Nanobody variants against a phage head closure protein

The target was a phage head closure protein, or possibly one domain of it: MKYKSDINTCNSGIVSIGTDKKTKTKYGGQINVKSIGDLANVHRFFFEELSKRERDFLMVSALGHSLSMKIKIPFNTLVKSKQYAVIGKDLFTISYIDHDKYCENLFLYLESVTKDE

The starting nanobody, numbered sequentially along its chain, was: EVQLVESGGGLVRAGGSLRLSCAASLRTFDLSIRAMGWFRQDPGKEREFVAAINWSNGRPSYPDSVKGRFTISKDNARNAVYLQMNNLKPEDTAVYYCAVVVLHRSTHGYSEYWGQGTQVTVSS

A model of the two together, with the target as the first chain:
């Protein structure tokens, strides 16, 4: 889902986060990540969707990405930028990660992955 | 350390076009532009994201409300960003603000700067 009208929606649920399995065909070509089945080392977290702020759009753009969704999950050392996140049927990359003052939460800045080539 | 000068605002009828410009003046060689963008605000409301552009590769970003109608572009030589606004609607009436994110080479820290805003008014 696109993030329009996010100020009127407060979603929570489960996010699955993992890395690209880097599966290859028998001819050496790499299969692109399209779904949770293409991920390795998958960990699941309860998440809460957060409102996107003006500076979030600018900072994500400065990193070369777009901001589709901003979520909060419990703090951990497993989740890294450039990993993949799946919420329902939607696939995202993690463009940027921040944390709160006492390291109770991680804030993930997600960019939607389109399936077209 | 950064000054932003917006221009190009004004009054236009619905369906018309305007082109906004914003030039950034950097006062030191320590600063590197990393992104520029446009935001807009109606009185009494929060600022709304309109467009952003990555300064290196030119990748734009837009919300659905303006996709297909607005185009952001840049001129690296002039440290300038532009917003071409087509098929304008009364809902696009707002003060439009230019913004920039810069990297401080010495500290690797980021700072953001905002323009004063330029009024865009779209009449029926």
């Amino acid at each position: 889902m696109k993030y329009k009208s996010d100020i009127n929606t407060c979603n929570s649920g489960i996010v699955s986060i993992g890395t690209d399995k880097k599966t290859k065909t028998k001819y050496g070509g790499q299969i692109n990540v399209k779904s949770i089945g293409d991920l390795a080392n998958v960990h699941r977290f309860f998440f809460e969707e957060l409102s996107k702020r003006e500076r979030d759009f600018l900072m994500v753009s400065a990193l070369g990405h777009s901001l589709s969704m901003k979520i909060k999950i419990p703090f951990n050392t497993l989740v890294k930028s450039k990993q993949y996140a799946v919420i329902g049927k939607d696939l995202f990359t993690i463009s940027y990660i921040d944390h709160d003052k006492y390291c109770e939460n991680l804030f993930l800045y997600l960019e939607s992955v389109t399936k077209d080539e | 350390e950064v000054q932003l000068v917006e221009s190009g605002g004004g009054l236009v009828r619905a369906g018309g076009s305007l082109r906004l410009s914003c030039a950034a003046s950097l006062r030191t060689f320590d600063l590197s532009i990393r992104a520029m963008g446009w935001f807009r605000q109606d009185p009494g409301k929060e600022r709304e994201f309109v467009a952003a552009i990555n300064w290196s590769n030119g990748r734009p970003s837009y919300p659905d409300s303006v996709k297909g109608r607005f185009t952001i572009s840049k001129d690296n030589a002039r440290n300038a960003v532009y917003l071409q606004m087509n098929n304008l609607k009364p809902e696009d009436t707002a003060v439009y603000y230019c913004a920039v994110v810069v990297l401080h080479r010495s500290t690797h820290g980021y700072s953001e700067y905002w323009g004063q805003g330029t009024q865009v008014t779209v009449s029926s």

All structures and binding outcomes here were predicted by computer, and none was measured in an experiment.

Trial 1 made the changes A35->S, N54->D and A99->K in the starting nanobody, which served as the reference. A35 in CDR1 had rested against target S61 and A62, and A99 in CDR3 against target L58. N54 in CDR2 had hydrogen-bonded to target S61 and touched G64. Together the changes gave a predicted worse binder. The variant had no reliable placement on the target. Added polarity and charge may have suited these close contacts poorly, but no single change could be blamed.

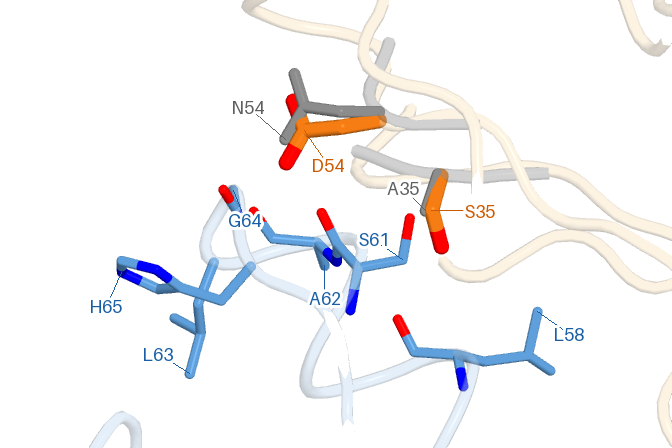
N54->D and A35->S near target S61, A62 and G64, overlaid on the reference pose, with old side chains gray, new ones orange and target residues blue. Here and below, any dashes link polar atoms that lie close in one sampled model; some don't hold up in repeat predictions, and the text doesn't count them.

Trial 2 made the change R34->L in CDR1, where the arginine had lain against target A62. The variant's computed affinity was lower than that of the reference, and no dependable binding pose emerged. The shorter, branched leucine perhaps could not follow the path of the arginine's flexible chain.

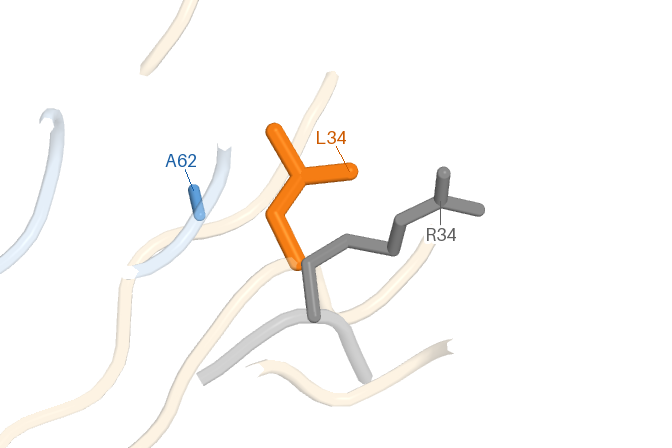
R34->L beside target A62.

Trial 3 combined R34->N, N54->D and E112->Q. R34 had touched target A62, N54 had hydrogen-bonded to target S61, and E112 in CDR3 had formed a salt bridge with target R55. Predicted binding went down, and the variant's position was uncertain. A neutral glutamine cannot keep the salt bridge, which was one possible cause among the three changes.

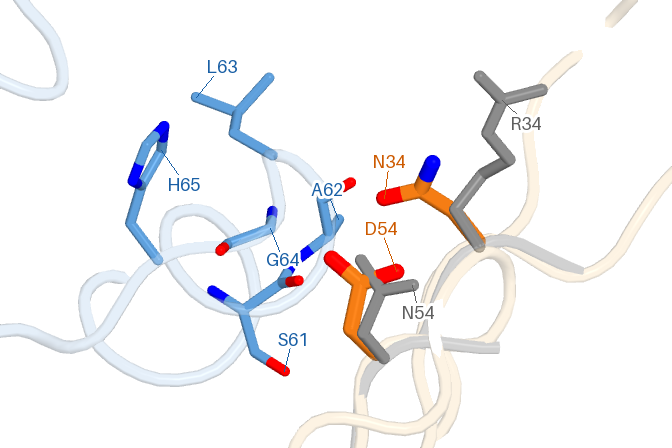
N54->D and R34->N near target S61, A62 and G64, overlaid on the reference pose.

Trial 4 combined A35->W, R59->N and E112->W. A35 had contacted target S61 and A62, and E112 had paired with target R55. R59 in CDR2 had a salt bridge to target E111, a hydrogen bond to the G64 backbone and contact with H65. The variant was expected to bind less tightly than the reference, and the model could not place it reliably. The loss of both charge pairs, or crowding by tryptophan, could have been responsible.

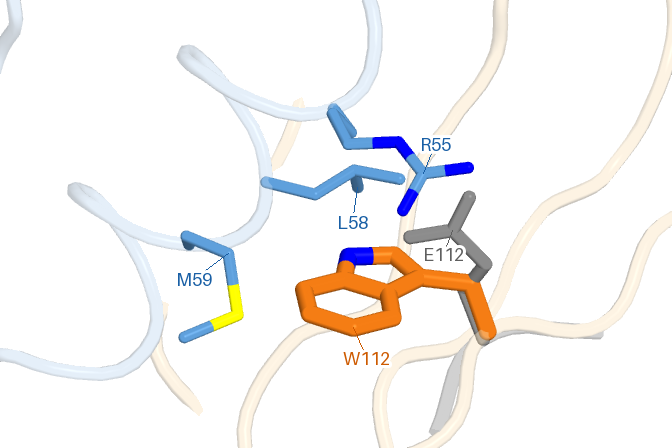
E112->W near target R55, L58 and M59, overlaid on the reference pose.

Trial 5 made the change S111->G at a CDR3 position with no persistent target contact. This yielded a weaker binder in the prediction, with no settled pose. The contacts did not explain the result, although glycine may have loosened the loop between binder Y110 and E112, both of which touched the target.

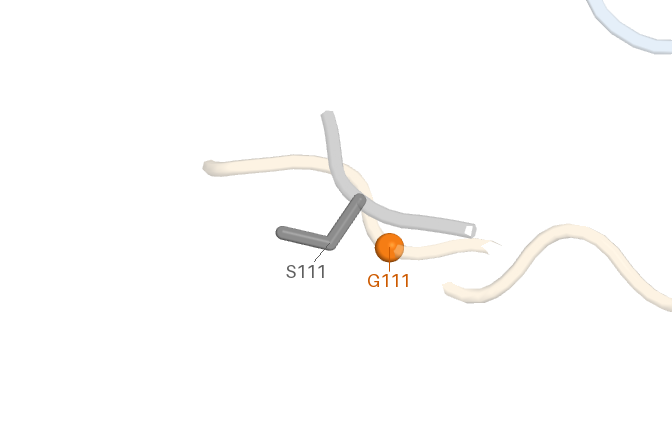
S111->G, with no target residue near enough to show.

Trial 6 tested R59->K, replacing the arginine that met target G64, H65 and E111. Modelled affinity appeared about the same as that of the reference, and the change was not kept. Lysine retained the salt bridge to target E111 and the hydrogen bond to the G64 backbone but no longer lay against H65. Either positive side chain therefore seemed adequate.

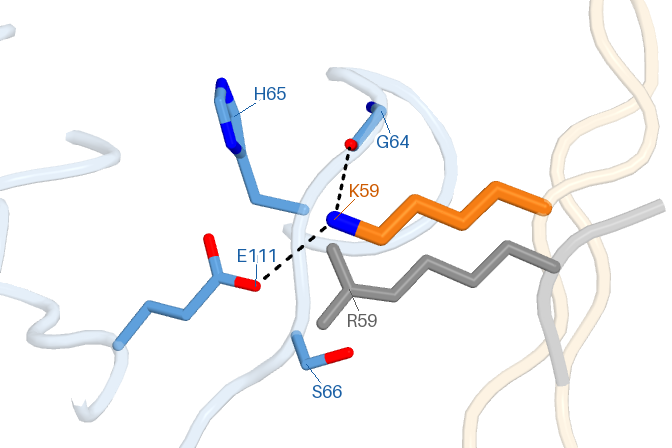
R59->K near target G64, H65, S66 and E111.

Trial 7 made the change Y110->F in CDR3, where the tyrosine had leaned on target M59. Predicted binding stayed roughly level, and the reference was retained. Phenylalanine made the same contact, suggesting that the tyrosine hydroxyl added little against this nonpolar side chain.

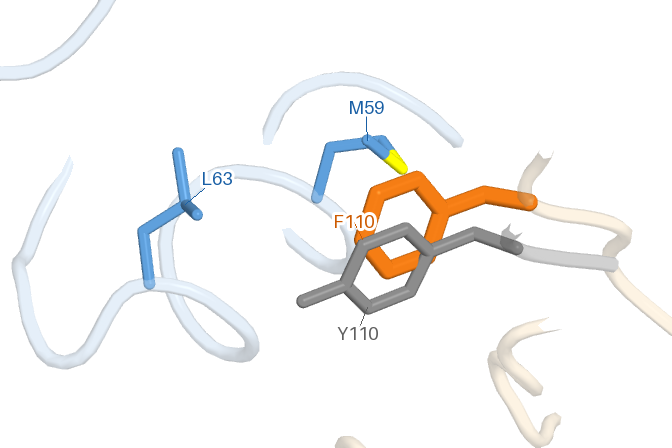
Y110->F near target M59 and L63.

Trial 8 tested E112->W alone, replacing the glutamate that lay against target R55 and paired with its charge. The model indicated that this variant should bind less tightly than the reference. Its pose was unresolved. Tryptophan can stack on arginine, but here it apparently could not stand in for the salt bridge, or was too bulky to fit.

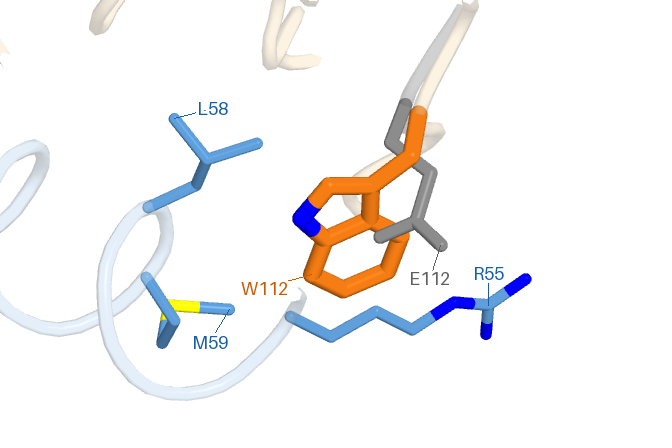
E112->W near target R55, L58 and M59.

Trial 9 made the change R34->K at the contact with target A62. The result was a predicted better binder, which became the reference. Lysine still touched target A62, while framework residue W114 lost its contact with target L58, so the contacts offered no clear reason for the gain. Given the earlier leucine result, a long, unbranched chain with a smaller tip than arginine's may have fitted best.

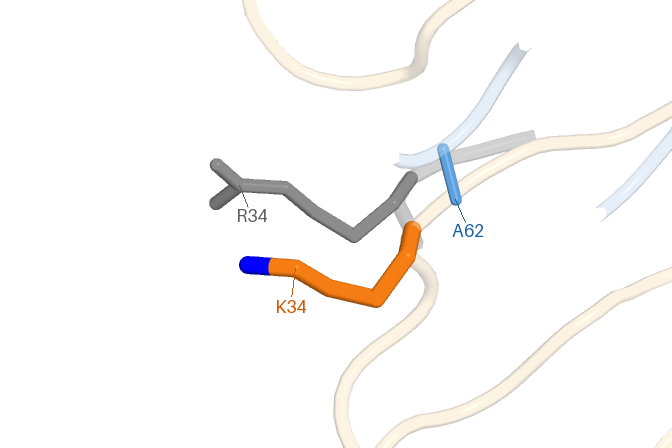
R34->K beside target A62.

Trial 10 added A52->T, R59->K and T107->L. A52 in CDR2 had only grazed target S61, R59 had met target G64, H65 and E111, and T107 in CDR3 had no lasting contact. Computed affinity was higher than that of the reference, and all three changes were carried forward. T52 nestled against target F57, L58 and S61, K59 kept only the salt bridge to target E111, and L107 stayed clear of the target. Binder W114 also regained target L58. Threonine may have filled space beside the target helix that alanine had left empty, but it was not tested alone.

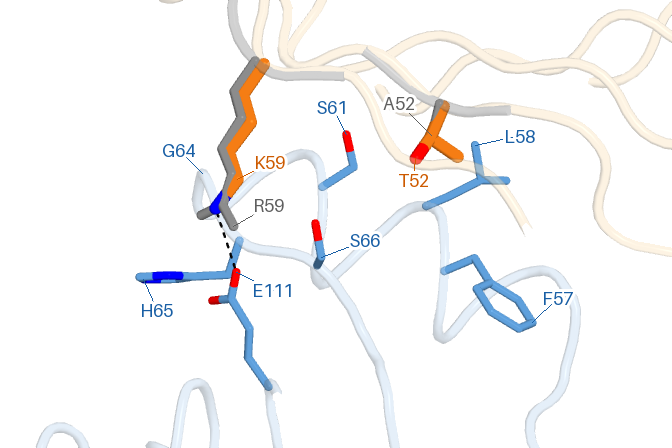
R59->K near target G64 and E111, and A52->T near target F57, L58 and S61.

Trial 11 made the change K34->M, replacing the lysine that touched target A62. Binding was predicted to hold about steady, and lysine was retained. Methionine preserved the contact. Since it is also slender and unbranched but has no charge, shape appeared to matter more than charge at this position.

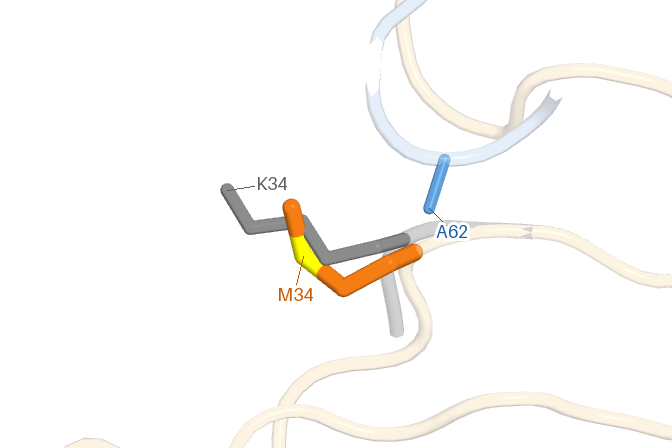
K34->M beside target A62.

Trial 12 combined K34->Y, I53->P and K59->L. K34 had touched target A62, I53 in CDR2 had brushed target S61, and K59 had paired with target E111. The variant was expected to bind far less tightly than the reference and lacked a credible pose. Leucine removed a charge pair, proline may have distorted CDR2, and tyrosine put a ring where slender chains had served. Their separate effects were unknown.

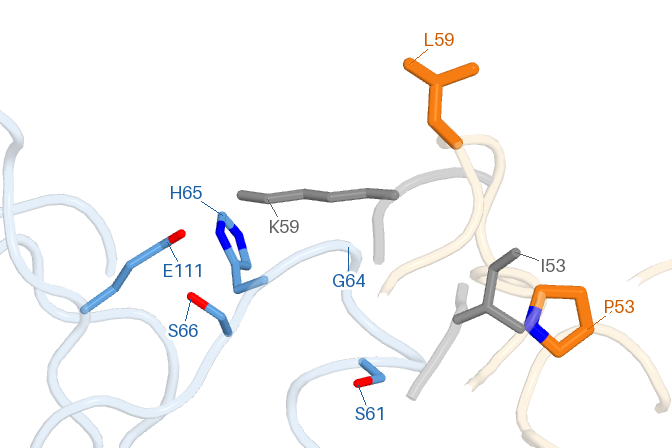
K59->L and I53->P near target S61, G64 and E111.

Trial 13 combined G37->R, T52->A and K59->Y. G37 in CDR1 had been in marginal contact with target L58, T52 had sat against target F57, L58 and S61, and K59 had paired with target E111. The set produced a much worse binder in the prediction, with no trustworthy placement. Arginine may have found no room near target L58, while the other changes would have reduced packing and removed a salt bridge.

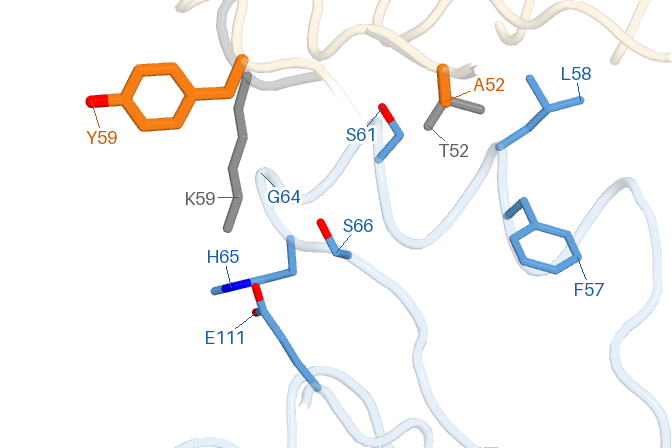
K59->Y and T52->A near target F57, L58, S61 and E111, overlaid on the reference pose.

Trial 14 combined K34->H, A35->T and Y110->I. K34 had contacted target A62, A35 target S61 and A62, and Y110 target M59. Modelled affinity was far lower than that of the reference, and the binding mode was undefined. A ring and a branched side chain may have crowded target A62, and isoleucine lacked the flat face shared by tyrosine and phenylalanine. The trial did not distinguish these possibilities.

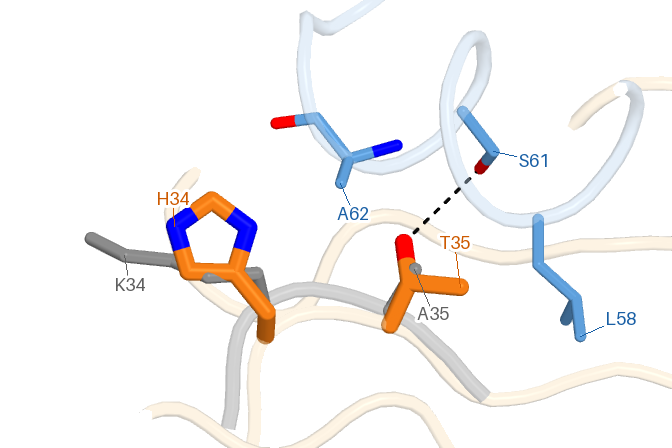
A35->T and K34->H near target L58, S61 and A62.

Trial 15 made the change V101->Y in CDR3, where valine had rested on target L58. Predicted binding went up, and the variant became the reference. Y101 lay across target R55, L58, M59 and A62, and binder K59 recovered its hydrogen bond to the target G64 backbone. Binder K34, T52 and Y110 gave up their packing against target A62, L58 and M59, respectively. The ring thus appeared to take over a largely nonpolar face of the helix, covering it better than these separate contacts had.

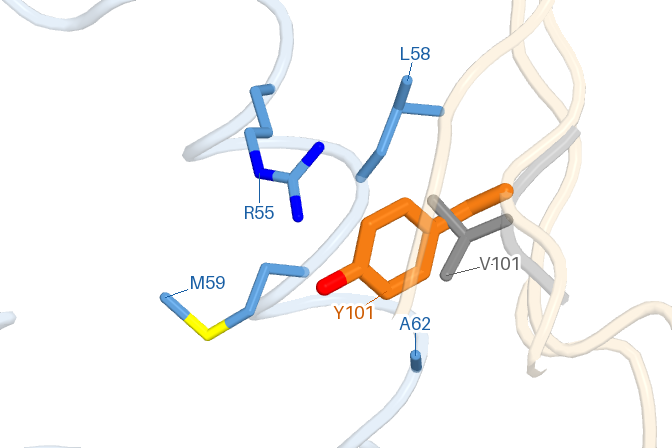
V101->Y near target R55, L58, M59 and A62.

Trial 16 made the change Y101->T, replacing the ring that spanned target R55, L58, M59 and A62. By the prediction, this variant should bind more weakly than the reference, so tyrosine was kept. Threonine only skimmed target L58, M59 and A62. Binder K34 and Y110 returned to target A62 and M59, and binder K59 lost its hydrogen bond to target G64. Like the similarly sized valine, threonine was probably too small to cover this surface.

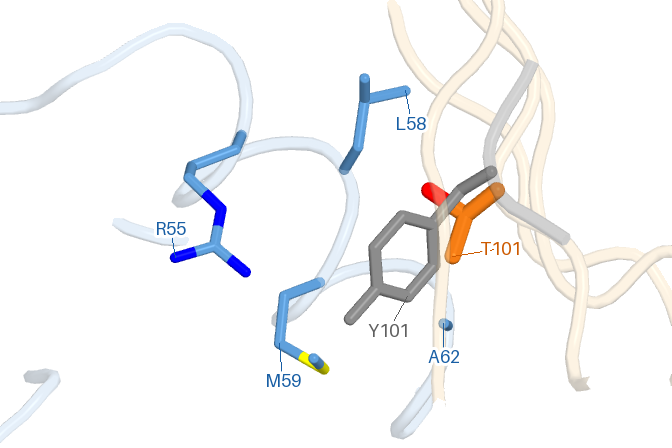
Y101->T near target R55, L58, M59 and A62.

Trial 17 made the change P60->R in CDR2, where proline had lightly touched target S66. There was essentially no change in predicted binding, and proline was retained. Arginine formed no lasting contact, suggesting that this position contributed little to the interface.

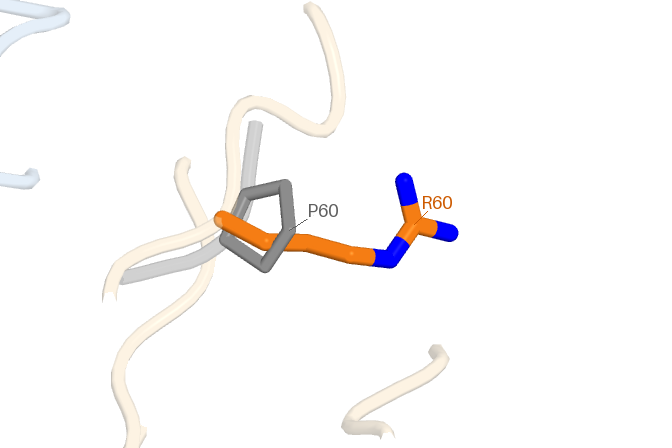
P60->R, with no target residue near enough to show.

The best design was that of trial 15, carrying R34->K, A52->T, R59->K, V101->Y and T107->L. It was predicted to bind far better than the starting nanobody, although confidence in its modelled interface was only moderate.

Its sequence was: EVQLVESGGGLVRAGGSLRLSCAASLRTFDLSIKAMGWFRQDPGKEREFVATINWSNGKPSYPDSVKGRFTISKDNARNAVYLQMNNLKPEDTAVYYCAVYVLHRSLHGYSEYWGQGTQVTVSS

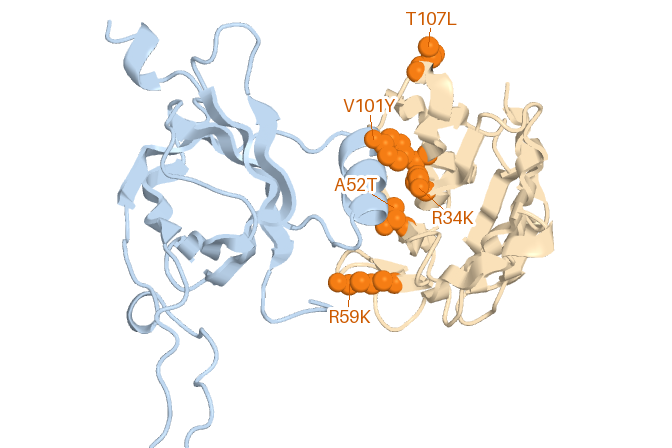
The final complex, with the target pale blue, the binder pale orange and side chains that differ from the start as orange spheres.

Overall, the predictions favored a binder that covered the target helix from E54 to A62 and paired with a charge on either side. They favored a large ring, tyrosine, at binder position 101 over target R55, L58, M59 and A62, glutamate at 112 for target R55, and lysine or arginine at 59 for target E111. Lysine or methionine suited binder position 34, and tyrosine or phenylalanine suited 110. Threonine at 52, against target F57 and S61, was supported only in combination with other changes.

The best design also kept small alanines at 35 and 99 against the helix, N54 hydrogen-bonded to the target backbone at S61 and A62, and binder S61 hydrogen-bonded to target S66. Framework residues F39, R47, F49 and W114 covered the patch formed by target E54, F57 and L58. The predictions disfavored leucine at binder position 34, glycine at 111, tryptophan at 112 and a small side chain at 101. Every variant that enlarged A35, put aspartate at 54 or removed the positive charge at 59 was also predicted to bind worse, although each carried other changes.